# Side-chain swaps in an antibody Fv against MraZ

The target is the bacterial transcriptional regulator MraZ: MFRGRFFHVMDDKGRITIPPRYREILQERTDRHLIVTNLDGYLIAFPQSEWEVIEQRLSQLSFLRKDFRAFQRLFVSGASECPLDRQGRILLPPSLREYAKLDKDVVLAGAVRCFEIWDRQLWDQEMTRIEAMDSDEVRKELGI

The starting Fv has a heavy chain (HC) and a light chain (LC), each numbered sequentially: VH: QVQLQESGPGLVKPSETLSLTCTVSGFDMSMYYLHWVRQAPGKGLEWLGVIDSDGWESYNTPFTSRLTISVDTSKNQFSLKLSSVTAADTAVYYCARSTGGPLDHWGQGTLVTVSS VL: EIVLTQSPDFQSVTPKEKVTITCRASQSIGGYLHWYQQKPDQSPKLLIKHGFLRESGIPSRFSGSGSGTDFTLTINSLEAEDAATYYCQQSYTAPYTFGQGTKLEIK

The two are predicted to dock like this:
Amino acid sequence: MFRGRFFHVMDDKGRITIPPRYREILQERTDRHLIVTNLDGYLIAFPQSEWEVIEQRLSQLSFLRKDFRAFQRLFVSGASECPLDRQGRILLPPSLREYAKLDKDVVLAGAVRCFEIWDRQLWDQEMTRIEAMDSDEVRKELGI
Amino acid sequence: QVQLQESGPGLVKPSETLSLTCTVSGFDMSMYYLHWVRQAPGKGLEWLGVIDSDGWESYNTPFTSRLTISVDTSKNQFSLKLSSVTAADTAVYYCARSTGGPLDHWGQGTLVTVSS
Amino acid sequence: EIVLTQSPDFQSVTPKEKVTITCRASQSIGGYLHWYQQKPDQSPKLLIKHGFLRESGIPSRFSGSGSGTDFTLTINSLEAEDAATYYCQQSYTAPYTFGQGTKLEIK
């Protein structure tokens, strides 16, 4: 399971280091690549094994519904295969970096089956917004 | 065309070391995990272990003291050595690859018999 | 270690009939279950990955379902060439284990 927050610096070429804990998860499940896509102003990185399931479910949506096609245009067309190099880094395509407004400082945030990649400043803004929100319904459902 | 091919001696004496090589072609080894699986005559499949091109490895628990898997990317090969063999190690040995979970391509298998 | 238990161990079936094989995991493995076909004197062949995704080139009569602990392989209209032994396999965590196999024979 992907957990935790990791603060990294993206290099001049757009490479980010994948945390050792996340690399161990990928190895144990024999995942070799991440599929990185864009949504809601940030990036989401999926192990290739998780992405295959998501992509198959998306391919079953009715193409006659405009809202499904709009979502596919954003989510599927934004998806890029990002293999890990020998140093455990991935190269983010320029279009994804532009979408998430990534500068130098990035945050990798675990989301159980995947992880998110955020611009650091946008992440800090989002955490402030979330801390002001009411989470009582979610907490009751989880028993916390 | 993706190919994996096992090679090595078909007969090994008890207490000696079983040594096999898998030669691969048609794909980039660095993009895959490389496995050994065996099948005793008339029995099911038994996973032995996995290695990647960077030398990360994991072994099935009963084999951790006897099994070594190694990789030579310059030769497009990975190898299995199983020490101190007995008749219980008689099996067809398969090499296979994975990326993202399933073993999507397998070698044709090679029978190794452990007998005096 | 995650134990996979298949049912049945053996089944003799008539062509054109529907066949159902089950695989039960000793703990939840999410969708990290795969199905293989092995014909006599051949290596295993991947059929279904991640519980339900058909591998390229596999006939549509093969389908898979399930997640967590209970998985099913279905052959909707059995053909003579489908006589084989079928294995499930988990890739959730090492050691990666196989079910004991289900042998299908043609009546």

Every structure and effect here comes from prediction, and none from measurement.

## Trial 1: LC p.Leu53Ile

With LC p.Leu53Ile, the Fv is predicted to bind more tightly, and we keep the swap. In CDR-L2, leucine rests against Glu52, Val53 and Gln56 on a target helix. Isoleucine holds only the last two, while LC Tyr32 gains a hydrogen bond to target Ser49. Branching nearer the backbone may fit this helix better.

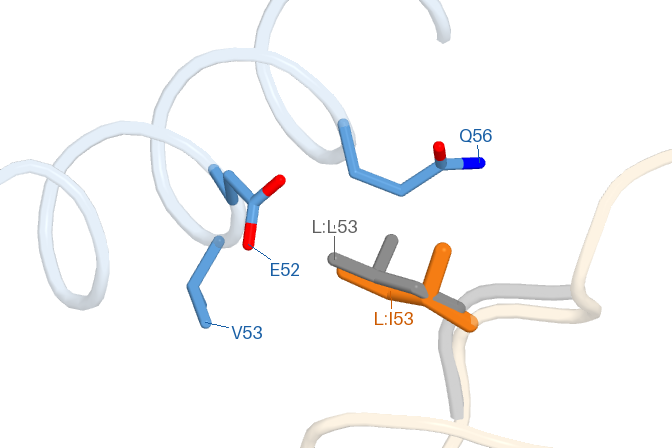
LC p.Leu53Ile, old side chain gray and new orange, with target Glu52, Val53 and Gln56 in blue. Only one of the repeated predictions is pictured each time, with dashes for its possible hydrogen bonds; a bond that most other predictions lack is treated as absent in the text.

## Trial 2: HC p.Trp56Thr

HC p.Trp56Thr is predicted to bind far more weakly than the best design so far. The CDR-H2 tryptophan lies against target Gln27, which threonine hardly reaches. HC Asp54 also loses its salt bridges to target Arg32 and Arg86, so the big ring may brace the loop. Tryptophan stays.

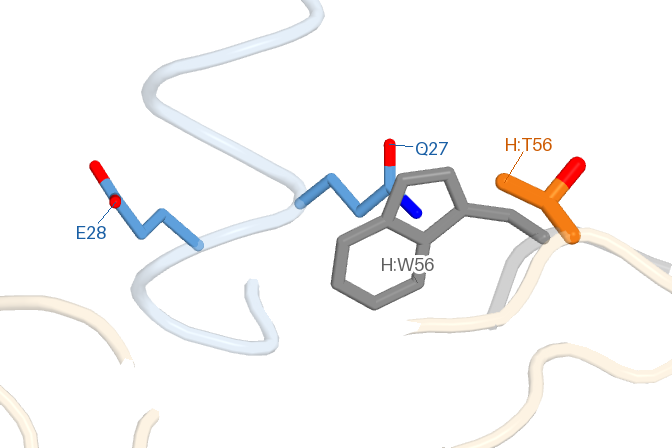
HC p.Trp56Thr beside target Gln27 and Glu28.

## Trial 3: HC p.Ser30Val

HC p.Ser30Val leaves predicted binding about the same, so we stay with serine. Both residues hydrogen-bond to target Arg32 through the CDR-H1 backbone, which probably explains why the side chain matters little.

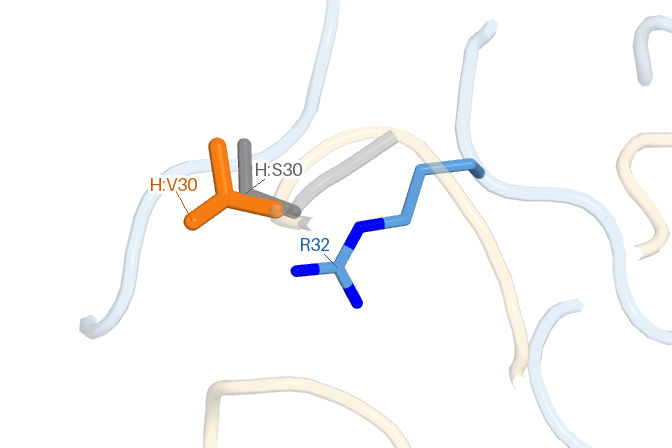
HC p.Ser30Val with target Arg32.

## Trial 4: HC p.Gly100Ser

HC p.Gly100Ser is predicted to bind more tightly and becomes the best design so far. Glycine, in CDR-H3, offers just a backbone hydrogen bond to target Thr30. Serine preserves it, nestles against target Gln48 and Ser49, and hydrogen-bonds to Glu52. Reaching the helix seems to outweigh hydrogen bonds lost elsewhere, from HC Tyr33 and Ser53.

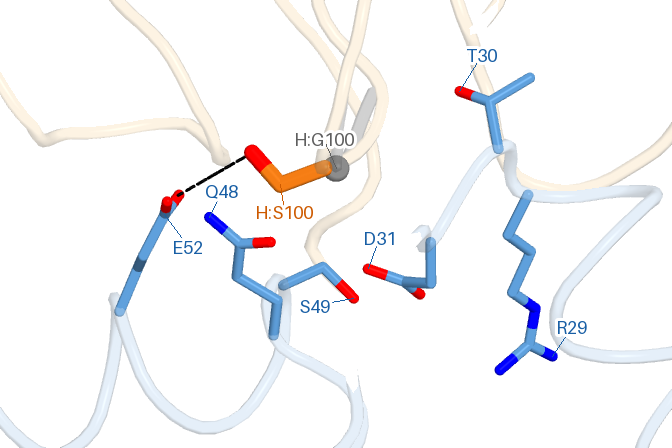
HC p.Gly100Ser among target Thr30, Gln48, Ser49 and Glu52.

## Trial 5: HC p.Trp56Phe

Predicted binding is essentially unchanged by HC p.Trp56Phe, and we retain tryptophan. Phenylalanine cannot make the hydrogen bond that tryptophan now gives target Gln27, but it still leans on that residue. Set beside threonine, this suggests that a broad ring matters more than the bond.

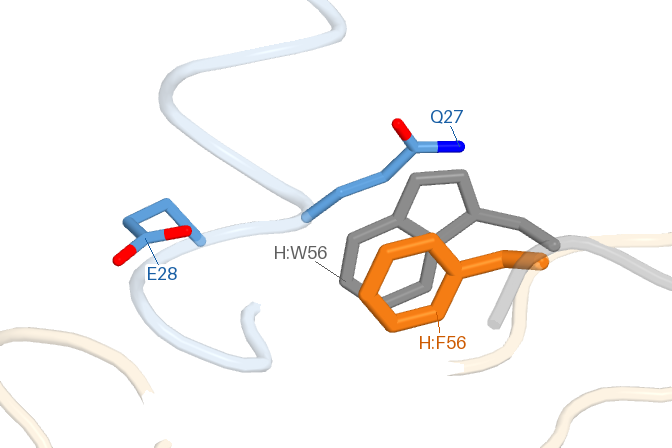
HC p.Trp56Phe beside target Gln27 and Glu28.

## Trial 6: HC p.Tyr32Gln

After HC p.Tyr32Gln, the design is predicted to bind more weakly, so tyrosine remains. This CDR-H1 ring only grazes target Arg32, and glutamine makes no lasting contact. Over in CDR-H3, however, HC Thr99 and Ser100 lose hydrogen bonds to target Arg32, Gln48 and Thr30. Perhaps the ring supports that neighbouring loop.

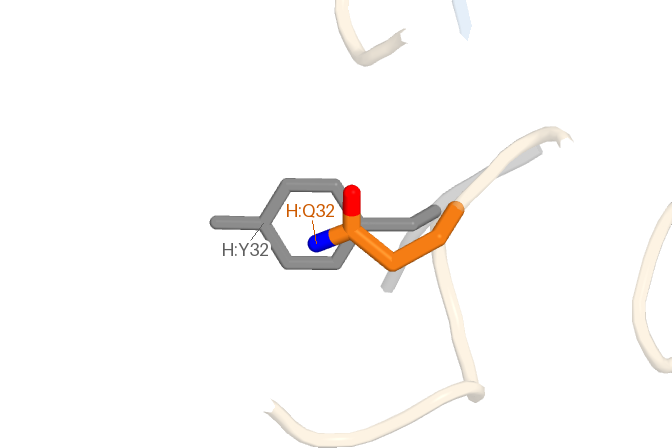
The site of HC p.Tyr32Gln, with no target residue near enough to draw.

## Trial 7: LC p.Phe52His

LC p.Phe52His is predicted to bind much more weakly, and we drop it. Phenylalanine, in CDR-L2, covers target Val53 and Gln56, whereas histidine meets only Val53. A smaller, more polar ring is plausibly a poor partner for that hydrophobic spot.

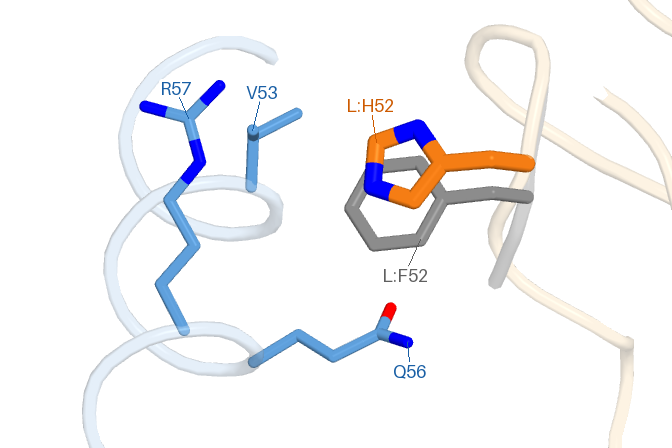
LC p.Phe52His near target Val53, Gln56 and Arg57.

## Trial 8: HC p.Met31Glu

HC p.Met31Glu makes little difference to predicted binding, and methionine stays. From CDR-H1 it sits against target His33, while glutamate merely brushes Arg32 and His33. That packing apparently contributes little.

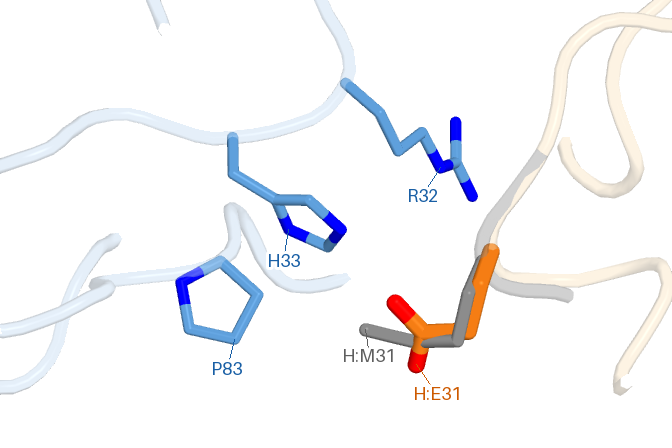
HC p.Met31Glu with target Arg32, His33 and Pro83.

## Trial 9: HC p.Tyr33Asp

With HC p.Tyr33Asp, the Fv is predicted to bind far more weakly, so we keep tyrosine. Its ring extends from CDR-H1 across target Thr30 and Arg32. The aspartate variant cannot be placed reliably on the target, leaving us no new contacts to read. Presumably a short, charged group cannot replace that aromatic surface.

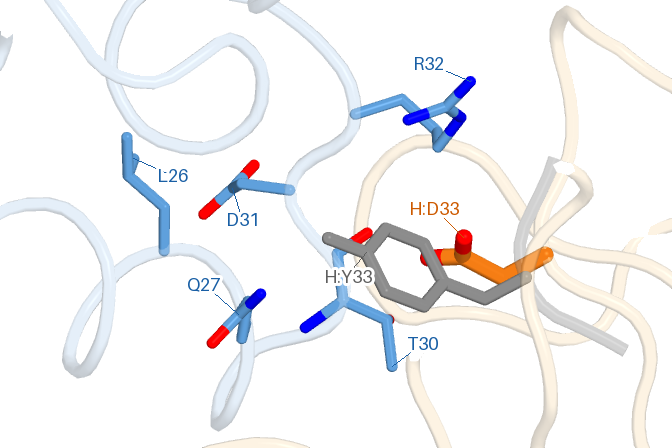
HC p.Tyr33Asp with target Thr30, Asp31 and Arg32.

## Trial 10: LC p.Tyr96Phe

LC p.Tyr96Phe is predicted to bind more tightly, and we carry it forward. The CDR-L3 tyrosine hydrogen-bonds to the target backbone from Glu28 to Thr30. Phenylalanine gives up those bonds but packs against Arg29 as well as Thr30. Meanwhile, target Glu28 gains a backbone hydrogen bond with LC Ala94 and contact with HC Trp56. Removing the hydroxyl may let the surfaces settle closer.

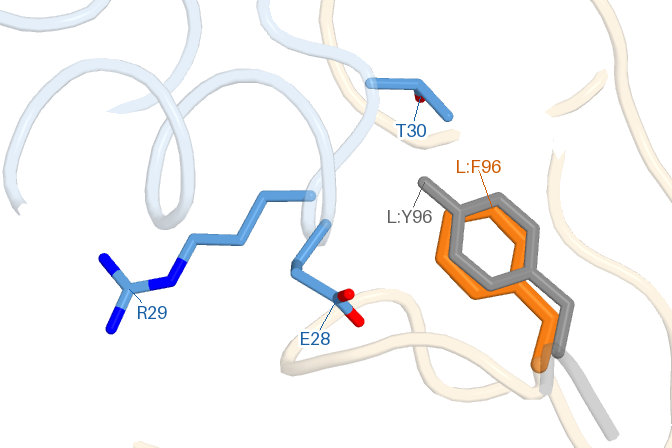
LC p.Tyr96Phe beside target Glu28, Arg29 and Thr30.

## Trial 11: LC p.Tyr92Leu

LC p.Tyr92Leu is predicted to bind about as tightly as the best design so far, which stands. In CDR-L3, tyrosine lies along target Arg29 and bonds to it through its own backbone; leucine only skims Glu28 and Arg29. Other contacts disappear too, so the contacts do not explain the tie.

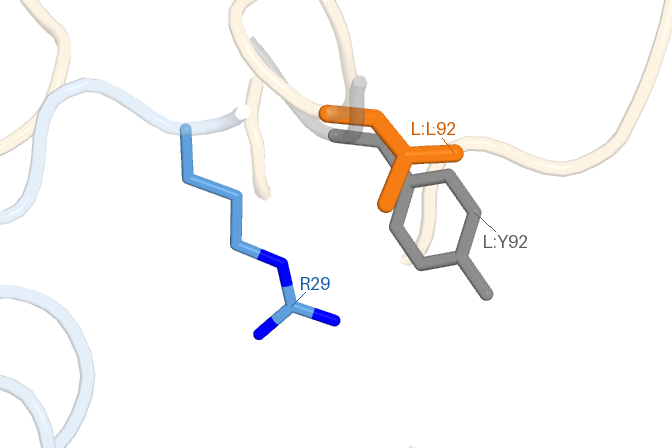
LC p.Tyr92Leu with target Arg29.

## Trial 12: HC p.Asp52Gly

With HC p.Asp52Gly, the design is predicted to bind more tightly, and we adopt the swap. Aspartate, in CDR-H2, forms a salt bridge with target Arg32, while glycine has no stable contact. Nearby, HC Asp54 loses its salt bridges and replaces HC Trp56 as a hydrogen-bond partner of target Gln27. These changes hardly explain a gain, though glycine might relax the loop or avoid the cost of burying a charge.

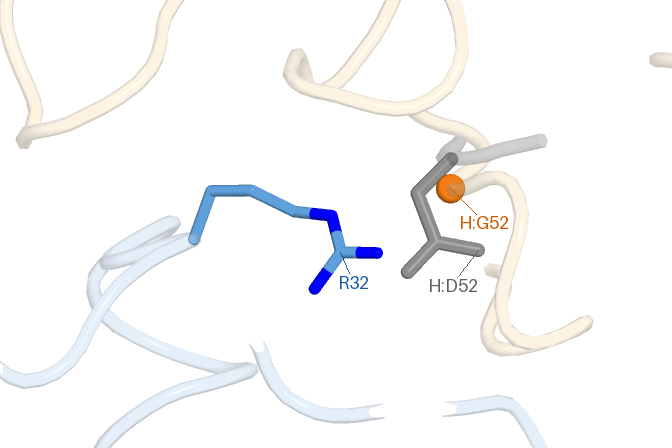
HC p.Asp52Gly near target Arg32.

## Trial 13: HC p.Ser100Asp

HC p.Ser100Asp is predicted to bind far more weakly, so serine stays. Aspartate retains the backbone bond and the packing, but puts a negative charge beside target Glu52, where serine makes a hydrogen bond. LC His50 loses its bond to that glutamate too. Repulsion is the likely cause.

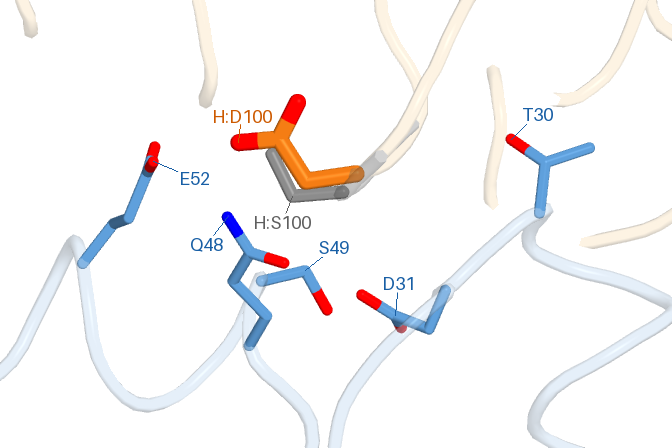
HC p.Ser100Asp among target Thr30, Gln48, Ser49 and Glu52.

## Trial 14: LC p.Thr93Arg

Predicted binding holds roughly level with LC p.Thr93Arg, and we keep threonine. This CDR-L3 residue hydrogen-bonds to target Glu28. Arginine instead rests against it without forming a salt bridge, apparently an even trade.

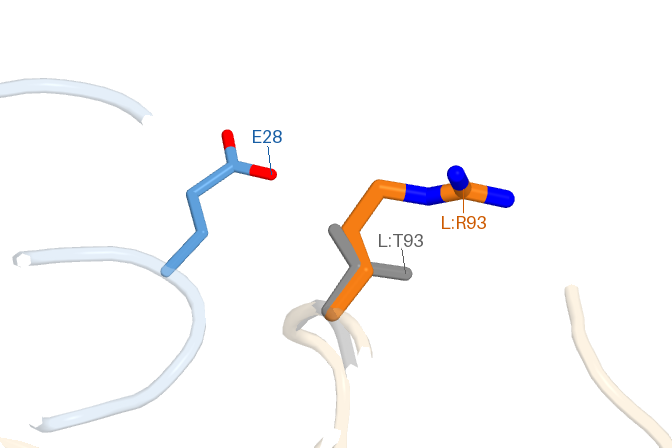
LC p.Thr93Arg beside target Glu28.

## HC p.Asp52Gly/p.Gly100Ser with LC p.Leu53Ile/p.Tyr96Phe

The best design of the series combines these four swaps and is predicted to bind far more tightly than the start: VH: QVQLQESGPGLVKPSETLSLTCTVSGFDMSMYYLHWVRQAPGKGLEWLGVIGSDGWESYNTPFTSRLTISVDTSKNQFSLKLSSVTAADTAVYYCARSTSGPLDHWGQGTLVTVSS VL: EIVLTQSPDFQSVTPKEKVTITCRASQSIGGYLHWYQQKPDQSPKLLIKHGFIRESGIPSRFSGSGSGTDFTLTINSLEAEDAATYYCQQSYTAPFTFGQGTKLEIK

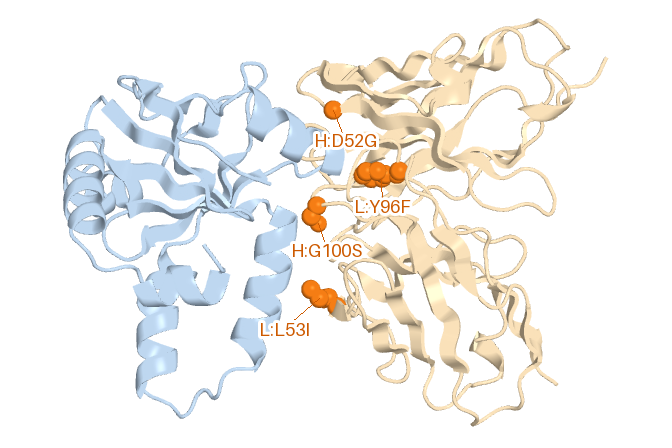
The whole complex, with MraZ pale blue, the Fv pale orange and the swapped side chains as orange spheres.

So what does MraZ want from a binder? Along its stretch from Gln27 to Arg32, the predictions favor aromatic rings at HC 33 and HC 56, phenylalanine at LC 96, and backbone hydrogen bonds from CDR-H3. Against its helix from Gln48 to Gln56, they favor hydrophobic LC Phe52 and Ile53, plus a small, neutral hydrogen-bond donor at HC 100. They also prefer HC Tyr32 and Gly52, although neither makes much contact.

They argue against trading the HC rings for smaller polar residues, putting histidine at LC 52, or bringing a negative charge close to target Glu52. And a salt bridge or hydrogen bond alone is no reason to keep a side chain: at HC 52 and LC 96, predicted binding is tighter without them.